Scientist: Our nanobody covers a largely helical face, with a neighbouring loop and strand, of a GxxExxY protein from Oxalobacteraceae.

The target is: MHNAVWYQLECLQIQRAVGNVYQKLGRNLAEADYQQELSAEFTKLGIPYSNFQPSVSVGKQAHKLTHSLPHFICHGVIAVKIKVLPTTQHEHVARVSNFLKTSKSRLAILANFGTQPNATIELITR

The starting binder is: QVQLVESGGGLVQAGGSLRLSCAASGSTSSNNGMGWYRQAPGKQRELVAAISSRIPPGYADSVKGRFTLSRDNAKNTVYLQMNSLKPEDTAVYYCNVHFSDKYWGQGTQVTVSS

Computed backbone of the complex, before any changes:
């Protein structure tokens, strides 16, 4: 049994937020556009979150670190990562899985705003 | 466009049961979530129970153990079995597909008397 089962309603709230953002913005915008709108939607829906990915980058190593980090931590335990791709790729799932192994988060949602007719999510557990 | 039809509401005595149905029609992504919300007079609409193709059923704390969500993918229908009903469950119940503010049905009234 994965701990993700015990956070089901929290994950479903996040999926609702993702769906609302997709309905408003459509697909294939920049990740920053979705991040900004998703944070507003989390606030609107009463989903507690913190921004995880810093806006400051210094050199190539800082870009590499920022790219691998989630965009949000919701409810203190759910990492949320935004992607804009035609399909969710195996290497992106693997990077999130590795993040979970070294963090306090027990699960992650990979939200892909590049798909149609809706954004898709992948639920990733440790 | 998606159309939603809620049914199964009514008047029931406390401790009783009702089964709500939500049928969705129209062009949808088959893997998006469906859920039940309720709104009592003068209150905000709240999420009661939901399910998606990726996430198992989840329930609000106020209904855990009493309400059971099920899904019939062939009929594109979600059911909410409500047991051990209490007067505080009185509300208009709405289903929602795609977890979106855009697609709401008319709702179905549930009234629980003491």
């Amino acid at each position: 049994m994965h701990n993700a089962v015990w956070y089901q309603l929290e994950c479903l709230q996040i999926q609702r937020a993702v769906g609302n953002v997709y309905q408003k913005l459509g697909r294939n915008l920049a990740e920053a556009d979705y991040q900004q709108e998703l944070s507003a939607e989390f606030t609107k829906l009463g989903i507690p979150y913190s921004n995880f990915q810093p806006s400051v980058s210094v050199g190539k190593q800082a870009h590499k670190l920022t790219h691998s980090l989630p965009h949000f931590i919701c409810h203190g335990v759910i990492a949320v990562k935004i992607k804009v791709l035609p399909t969710t790729q195996h290497e992106h799932v693997a990077r999130v899985s590795n993040f979970l192994k070294t963090s306090k988060s027990r699960l992650a949602i990979l939200a892909n705003f590049g798909t149609q007719p809706n954004a898709t999510i992948e639920l990733i557990t440790r | 466009q998606v159309q939603l039809v809620e049914s199964g509401g009514g008047l029931v005595q406390a401790g009783g049961s009702l089964r709500l149905s939500c049928a969705a029609s129209g062009s949808t992504s088959s893997n998006n979530g469906m859920g039940w919300y309720r709104q009592a007079p003068g209150k905000q609409r709240e999420l009661v129970a939901a399910i998606s193709s990726r996430i198992p059923p989840g329930y609000a704390d106020s209904v855990k153990g009493r309400f059971t969500l099920s899904r019939d993918n062939a009929k594109n229908t979600v059911y909410l079995q409500m047991n051990s009903l209490k007067p505080e469950d009185t509300a208009v119940y709405y289903c929602n597909v795609h977890f979106s503010d855009k697609y709401w049905g008319q709702g179905t009234q549930v009234t629980v008397s003491s």

Colleague: All structures and binding effects here are computed, not measured. Numbering runs sequentially along each chain, without an antibody scheme. Each step alters the parent, the best design so far.

Scientist: Binder Gly58 in CDR2 grazes target Gln8, Leu9 and Leu12. Does G58N leave binding unchanged?

Colleague: No, predicted binding drops sharply. No reliable pose emerges; perhaps a side chain cannot fit so near the helix.

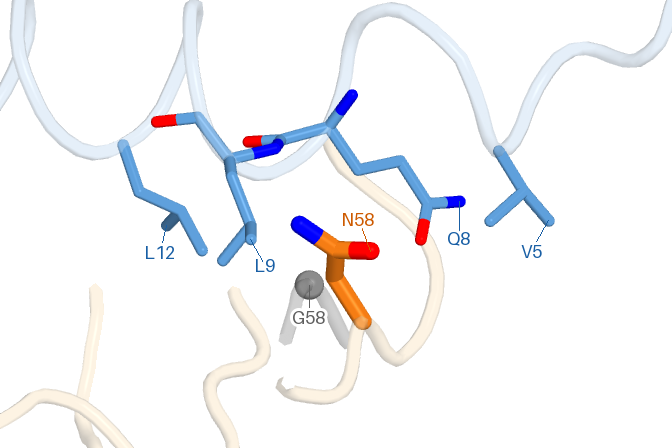
G58N near target Gln8, Leu9 and Leu12, with the old residue gray, the new orange and target residues blue. The close-ups each come from a single predicted structure, whose polar contacts are dashed; the text goes by what most predictions agree on, which may be fewer bonds.

Scientist: Binder His98 in CDR3 has no stable contact. Tell me whether H98A affects binding.

Colleague: It seems to: predicted binding improves, making this the parent. Ala98 rests against target Leu12 and Gln15, and the pose shifts. Binder Ser52 switches its hydrogen bond from target Gln15 to Gln8, while binder Tyr37 loses its bond to target Arg16. The smaller residue may let the binder settle better.

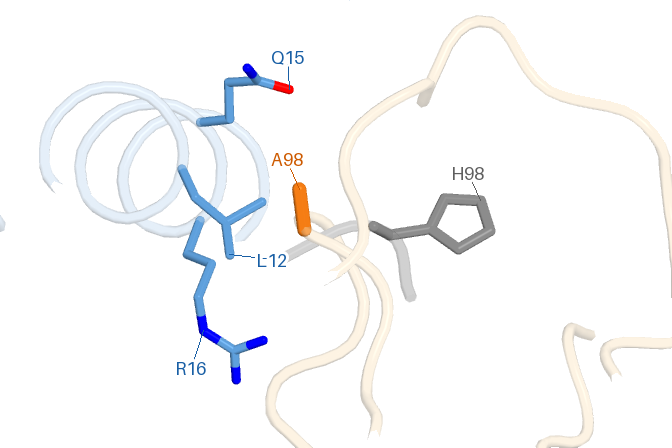
H98A near target Leu12, Gln15 and Arg16, with the old binder overlaid on the new pose.

Scientist: In CDR2, Ser52 now bonds to target Gln8. Would S52G bind better or worse than the parent?

Colleague: Far worse, by prediction, with no dependable pose. Glycine may leave a gap or loosen the loop.

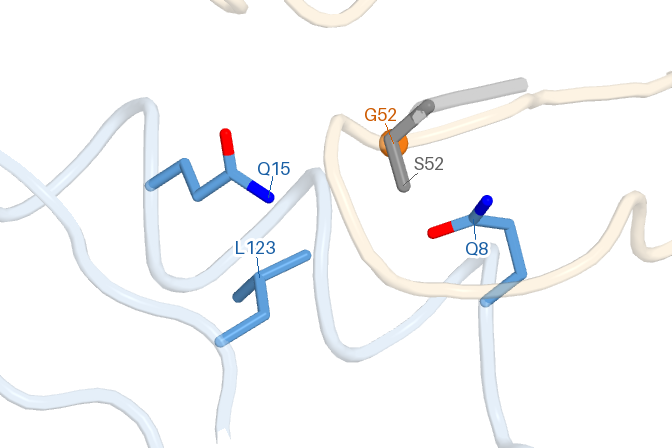
S52G overlaid on the earlier pose, near target Gln8, Gln15 and Leu123.

Scientist: Binder Tyr59 in CDR2 only brushes target Leu9. Is Y59M something I'd regret ordering?

Colleague: Not really; predicted binding is about the same, so the parent stays. Methionine also just skims Leu9, suggesting a peripheral position.

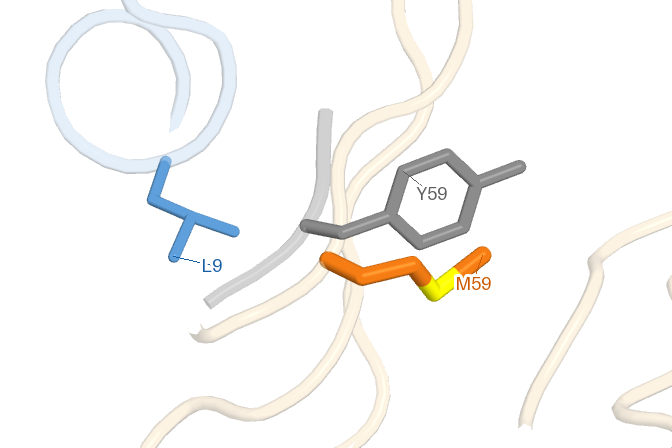
Y59M beside target Leu9.

Scientist: Back to Ser52 and its bond to target Gln8. Is S52M a stronger binder?

Colleague: No, it is predicted to be equivalent, and serine stays. Met52 lies against target Cys11, and the backbone of binder Pro56 bonds to Gln8. Other contacts can apparently replace serine's hydrogen bond.

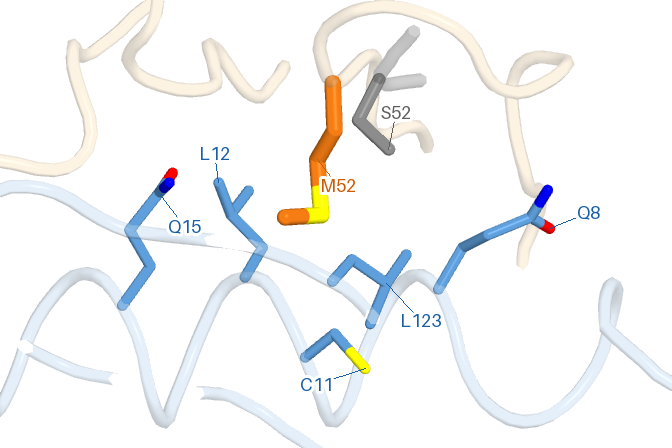
S52M near target Gln8, Cys11 and Gln15.

Scientist: Binder Phe99 in CDR3 leans on target Asn118. Is F99I likely to hurt?

Colleague: No, it is predicted to help greatly, and becomes the parent. Ile99 keeps that contact, binder Ser27 reaches target Pro117 and Asn118, and Ser52 regains its bond to target Gln15. A less bulky hydrophobic residue may let the other loops close in.

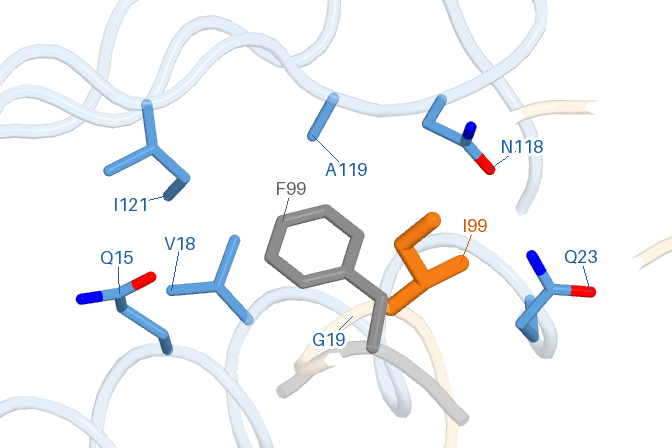
F99I near target Gln15, Asn118 and Ile121.

Scientist: Binder Ile55 in CDR2 nestles among target Trp6, Gln8, Cys11 and Leu107. Does I55D leave binding unchanged?

Colleague: No, computed binding goes down. Asp55 makes a backbone hydrogen bond to Trp6 but loses the packing. This largely nonpolar patch probably cannot repay the cost of stripping water from a charge.

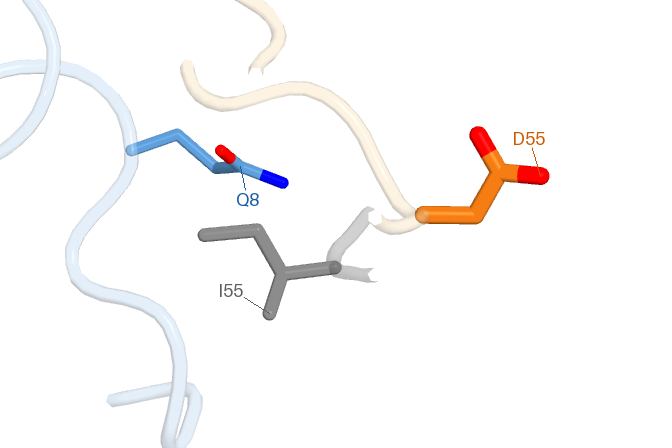
I55D near target Gln8, with the old binder overlaid on the new pose.

Scientist: Binder Asn96 in CDR3 scarcely reaches target Arg16. Tell me whether N96D affects binding.

Colleague: It doesn't appear to in the predictions, so the parent stays. Asp96 forms a salt bridge with Arg16, but the binder loses hydrogen bonds to target Gln15 and Asn118. The gains and losses may cancel.

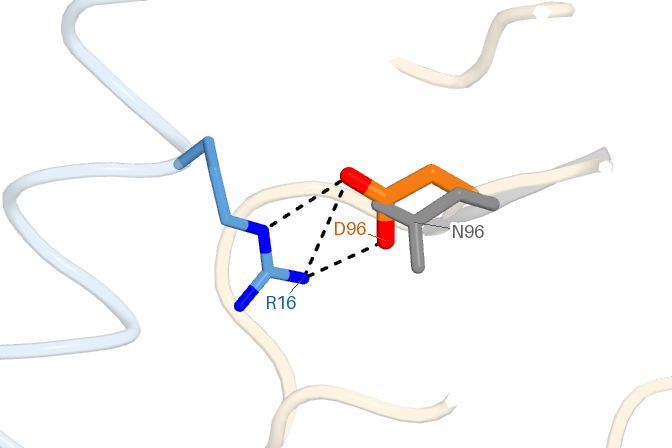
N96D beside target Arg16.

Scientist: Binder Ala50 in CDR2 sits against target Gln8, Leu9 and Leu12. Would A50Q bind better or worse?

Colleague: Much worse, as modelled, and without a trustworthy pose. Glutamine is probably too long for a space that suits a methyl group.

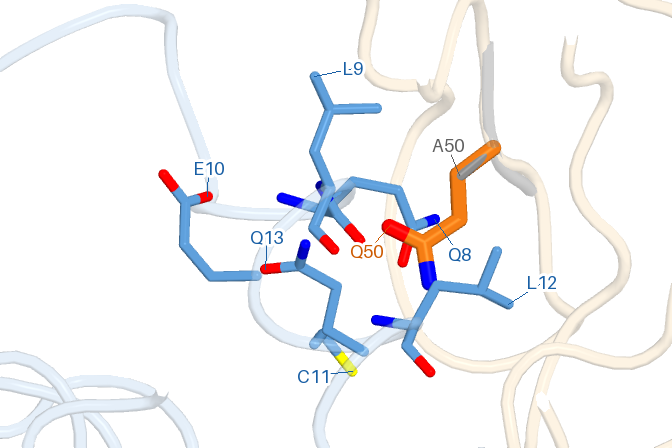
A50Q overlaid on the earlier pose, near target Gln8, Leu9 and Leu12.

Scientist: Would I regret ordering I55F, given Ile55's contacts with target Trp6, Gln8, Cys11 and Leu107?

Colleague: Probably; predicted binding gets worse. Phe55 keeps Trp6 but trades the others for target Leu123 and Thr125. Shape seems to matter as well as hydrophobicity.

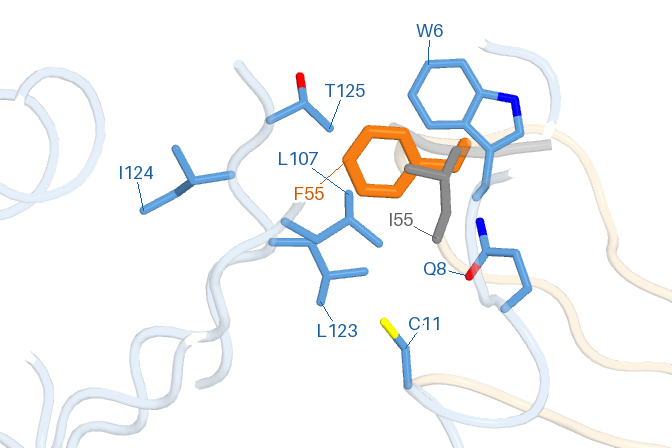
I55F near target Trp6, Cys11, Leu123 and Thr125.

Scientist: Binder Pro56 in CDR2 touches target Trp6, and its backbone bonds to target Gln8. Is P56M a stronger binder?

Colleague: No, it is predicted to be weaker. The backbone bond survives, but the Trp6 contact goes, and binder Ile55 leaves target Cys11. Proline's rigid ring may hold both positions in place.

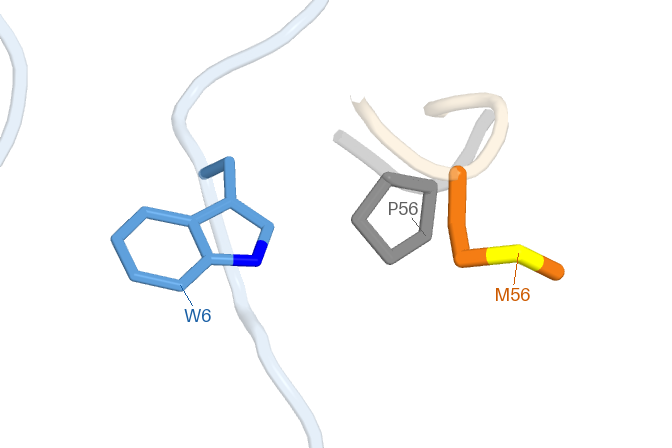
P56M beside target Trp6.

Scientist: Binder Thr28 in CDR1 makes no lasting contact. Is T28V likely to hurt?

Colleague: No, the modelled interaction stays about the same, and the change is dropped. Valine finds no steady partner either, which probably explains the tolerance.

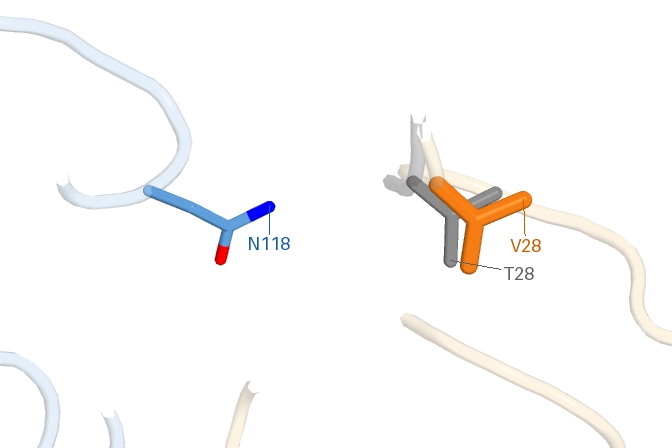
T28V near target Asn118.

Scientist: Take Ile55 again, amid target Trp6, Gln8, Cys11 and Leu107. Does I55R leave binding unchanged?

Colleague: No, predicted binding falls. Arg55 touches target Trp6, hydrogen-bonds to target Thr125 and bonds through its backbone to Gln8. Like aspartate and phenylalanine, it gives up packing against Gln8, Cys11 and Leu107, and the new bonds apparently cannot compensate.

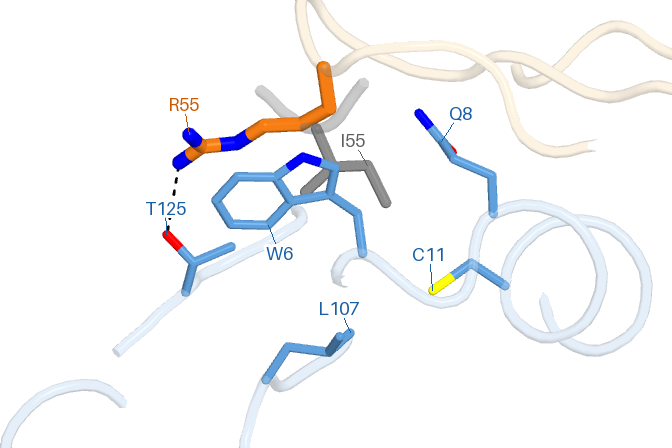
I55R near target Trp6, Gln8 and Thr125.

Scientist: Ala50 still meets target Gln8, Leu9 and Leu12. Tell me whether A50Y affects binding.

Colleague: It seems to: predicted binding weakens greatly. Tyr50 gains a hydrogen bond to target Gln15 but loses Leu9. Binder Ser52 loses its Gln8 bond, and binder Ser27 leaves the target loop. As with glutamine, excess bulk is the likely cause.

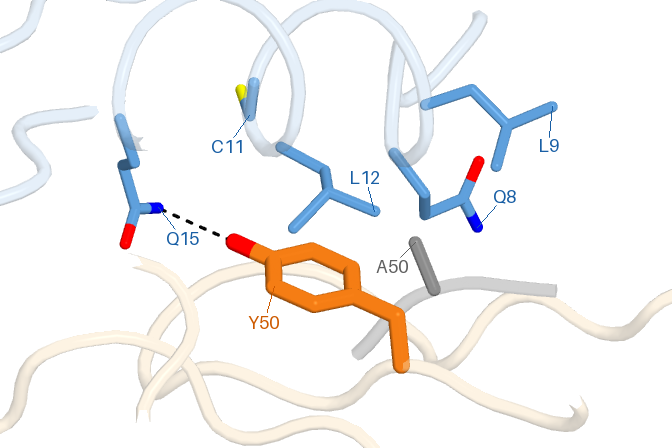
A50Y near target Gln8, Leu12 and Gln15.

Scientist: Ser27 in CDR1 contacts target Pro117, with a backbone bond to target Asn118. Would S27D bind better or worse?

Colleague: Neither; the prediction is about the same, so serine stays. Asp27 keeps both contacts, plausibly because a backbone bond depends little on the side chain.

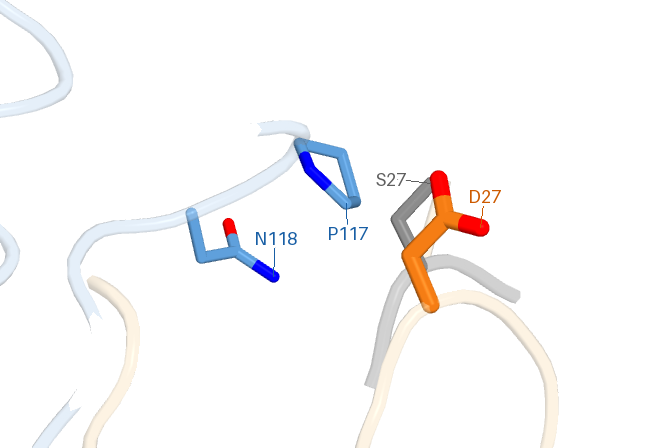
S27D beside target Pro117 and Asn118.

Scientist: Binder Gly58 now lightly touches target Gln8 and Leu9. Would I regret ordering G58P?

Colleague: Probably; predicted binding gets far worse. There is no credible pose whose contacts could explain it. With asparagine also failing, I infer a need for glycine's small size or backbone freedom.

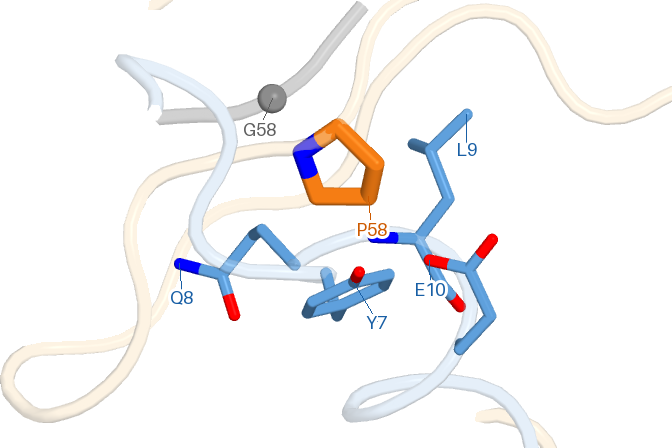
G58P overlaid on the earlier pose, near target Gln8 and Leu9.

Scientist: Binder Gly35 in CDR1 just grazes target Leu12. Is G35I a stronger binder?

Colleague: No, weaker by prediction. Ile35 presses against Leu12, but the pose shifts. Despite new contacts with target Ile121 and Arg16, binder Leu47 loses Leu12, Ala50 loses target Gln8, and Ser27 loses its bond to target Asn118. The added bulk may displace the surrounding interface.

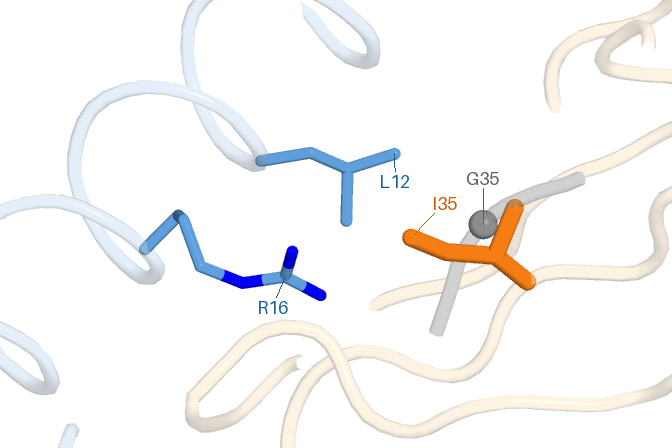
G35I near target Leu12 and Arg16.

Scientist: Which design comes out best?

Colleague: The one carrying H98A and F99I, which is predicted to bind far better than the start.

Its sequence is: QVQLVESGGGLVQAGGSLRLSCAASGSTSSNNGMGWYRQAPGKQRELVAAISSRIPPGYADSVKGRFTLSRDNAKNTVYLQMNSLKPEDTAVYYCNVAISDKYWGQGTQVTVSS

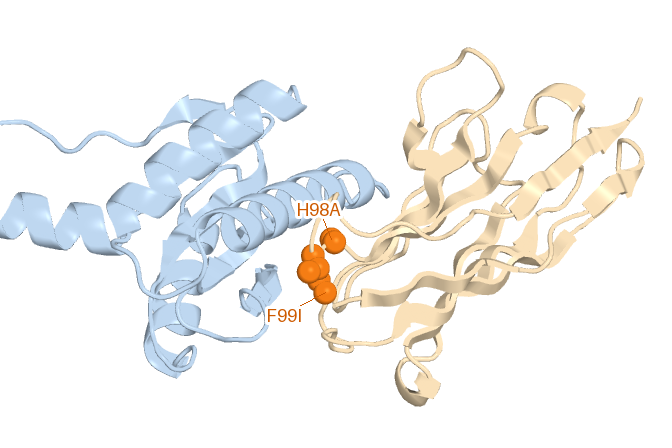
The final complex, with the target pale blue, the binder pale orange, and the H98A and F99I side chains as orange spheres.

Scientist: So what does this target want from a binder?

Colleague: The predictions favor small residues facing the helix around target Leu12: alanine at binder positions 50 and 98, and glycine at 35 and 58. They prefer isoleucine to phenylalanine both at 99, beside target Asn118, and at 55, which joins binder Pro56 in covering the patch around target Trp6. Position 52 accepts serine's hydrogen bonds or methionine's packing.

In the final model, binder Leu47 also covers target Leu9 and Leu12, while binder Tyr37 and Asp101 hold target Arg16 through a hydrogen bond and a salt bridge, though no step tests those three positions.

The predictions argue against added bulk facing the helix, glycine at 52, a charge or aromatic ring at 55, and methionine at 56. The changes at 27, 28, 59 and 96 make little computed difference. Overall, they favor a close fit across the loops over any single extra polar bond.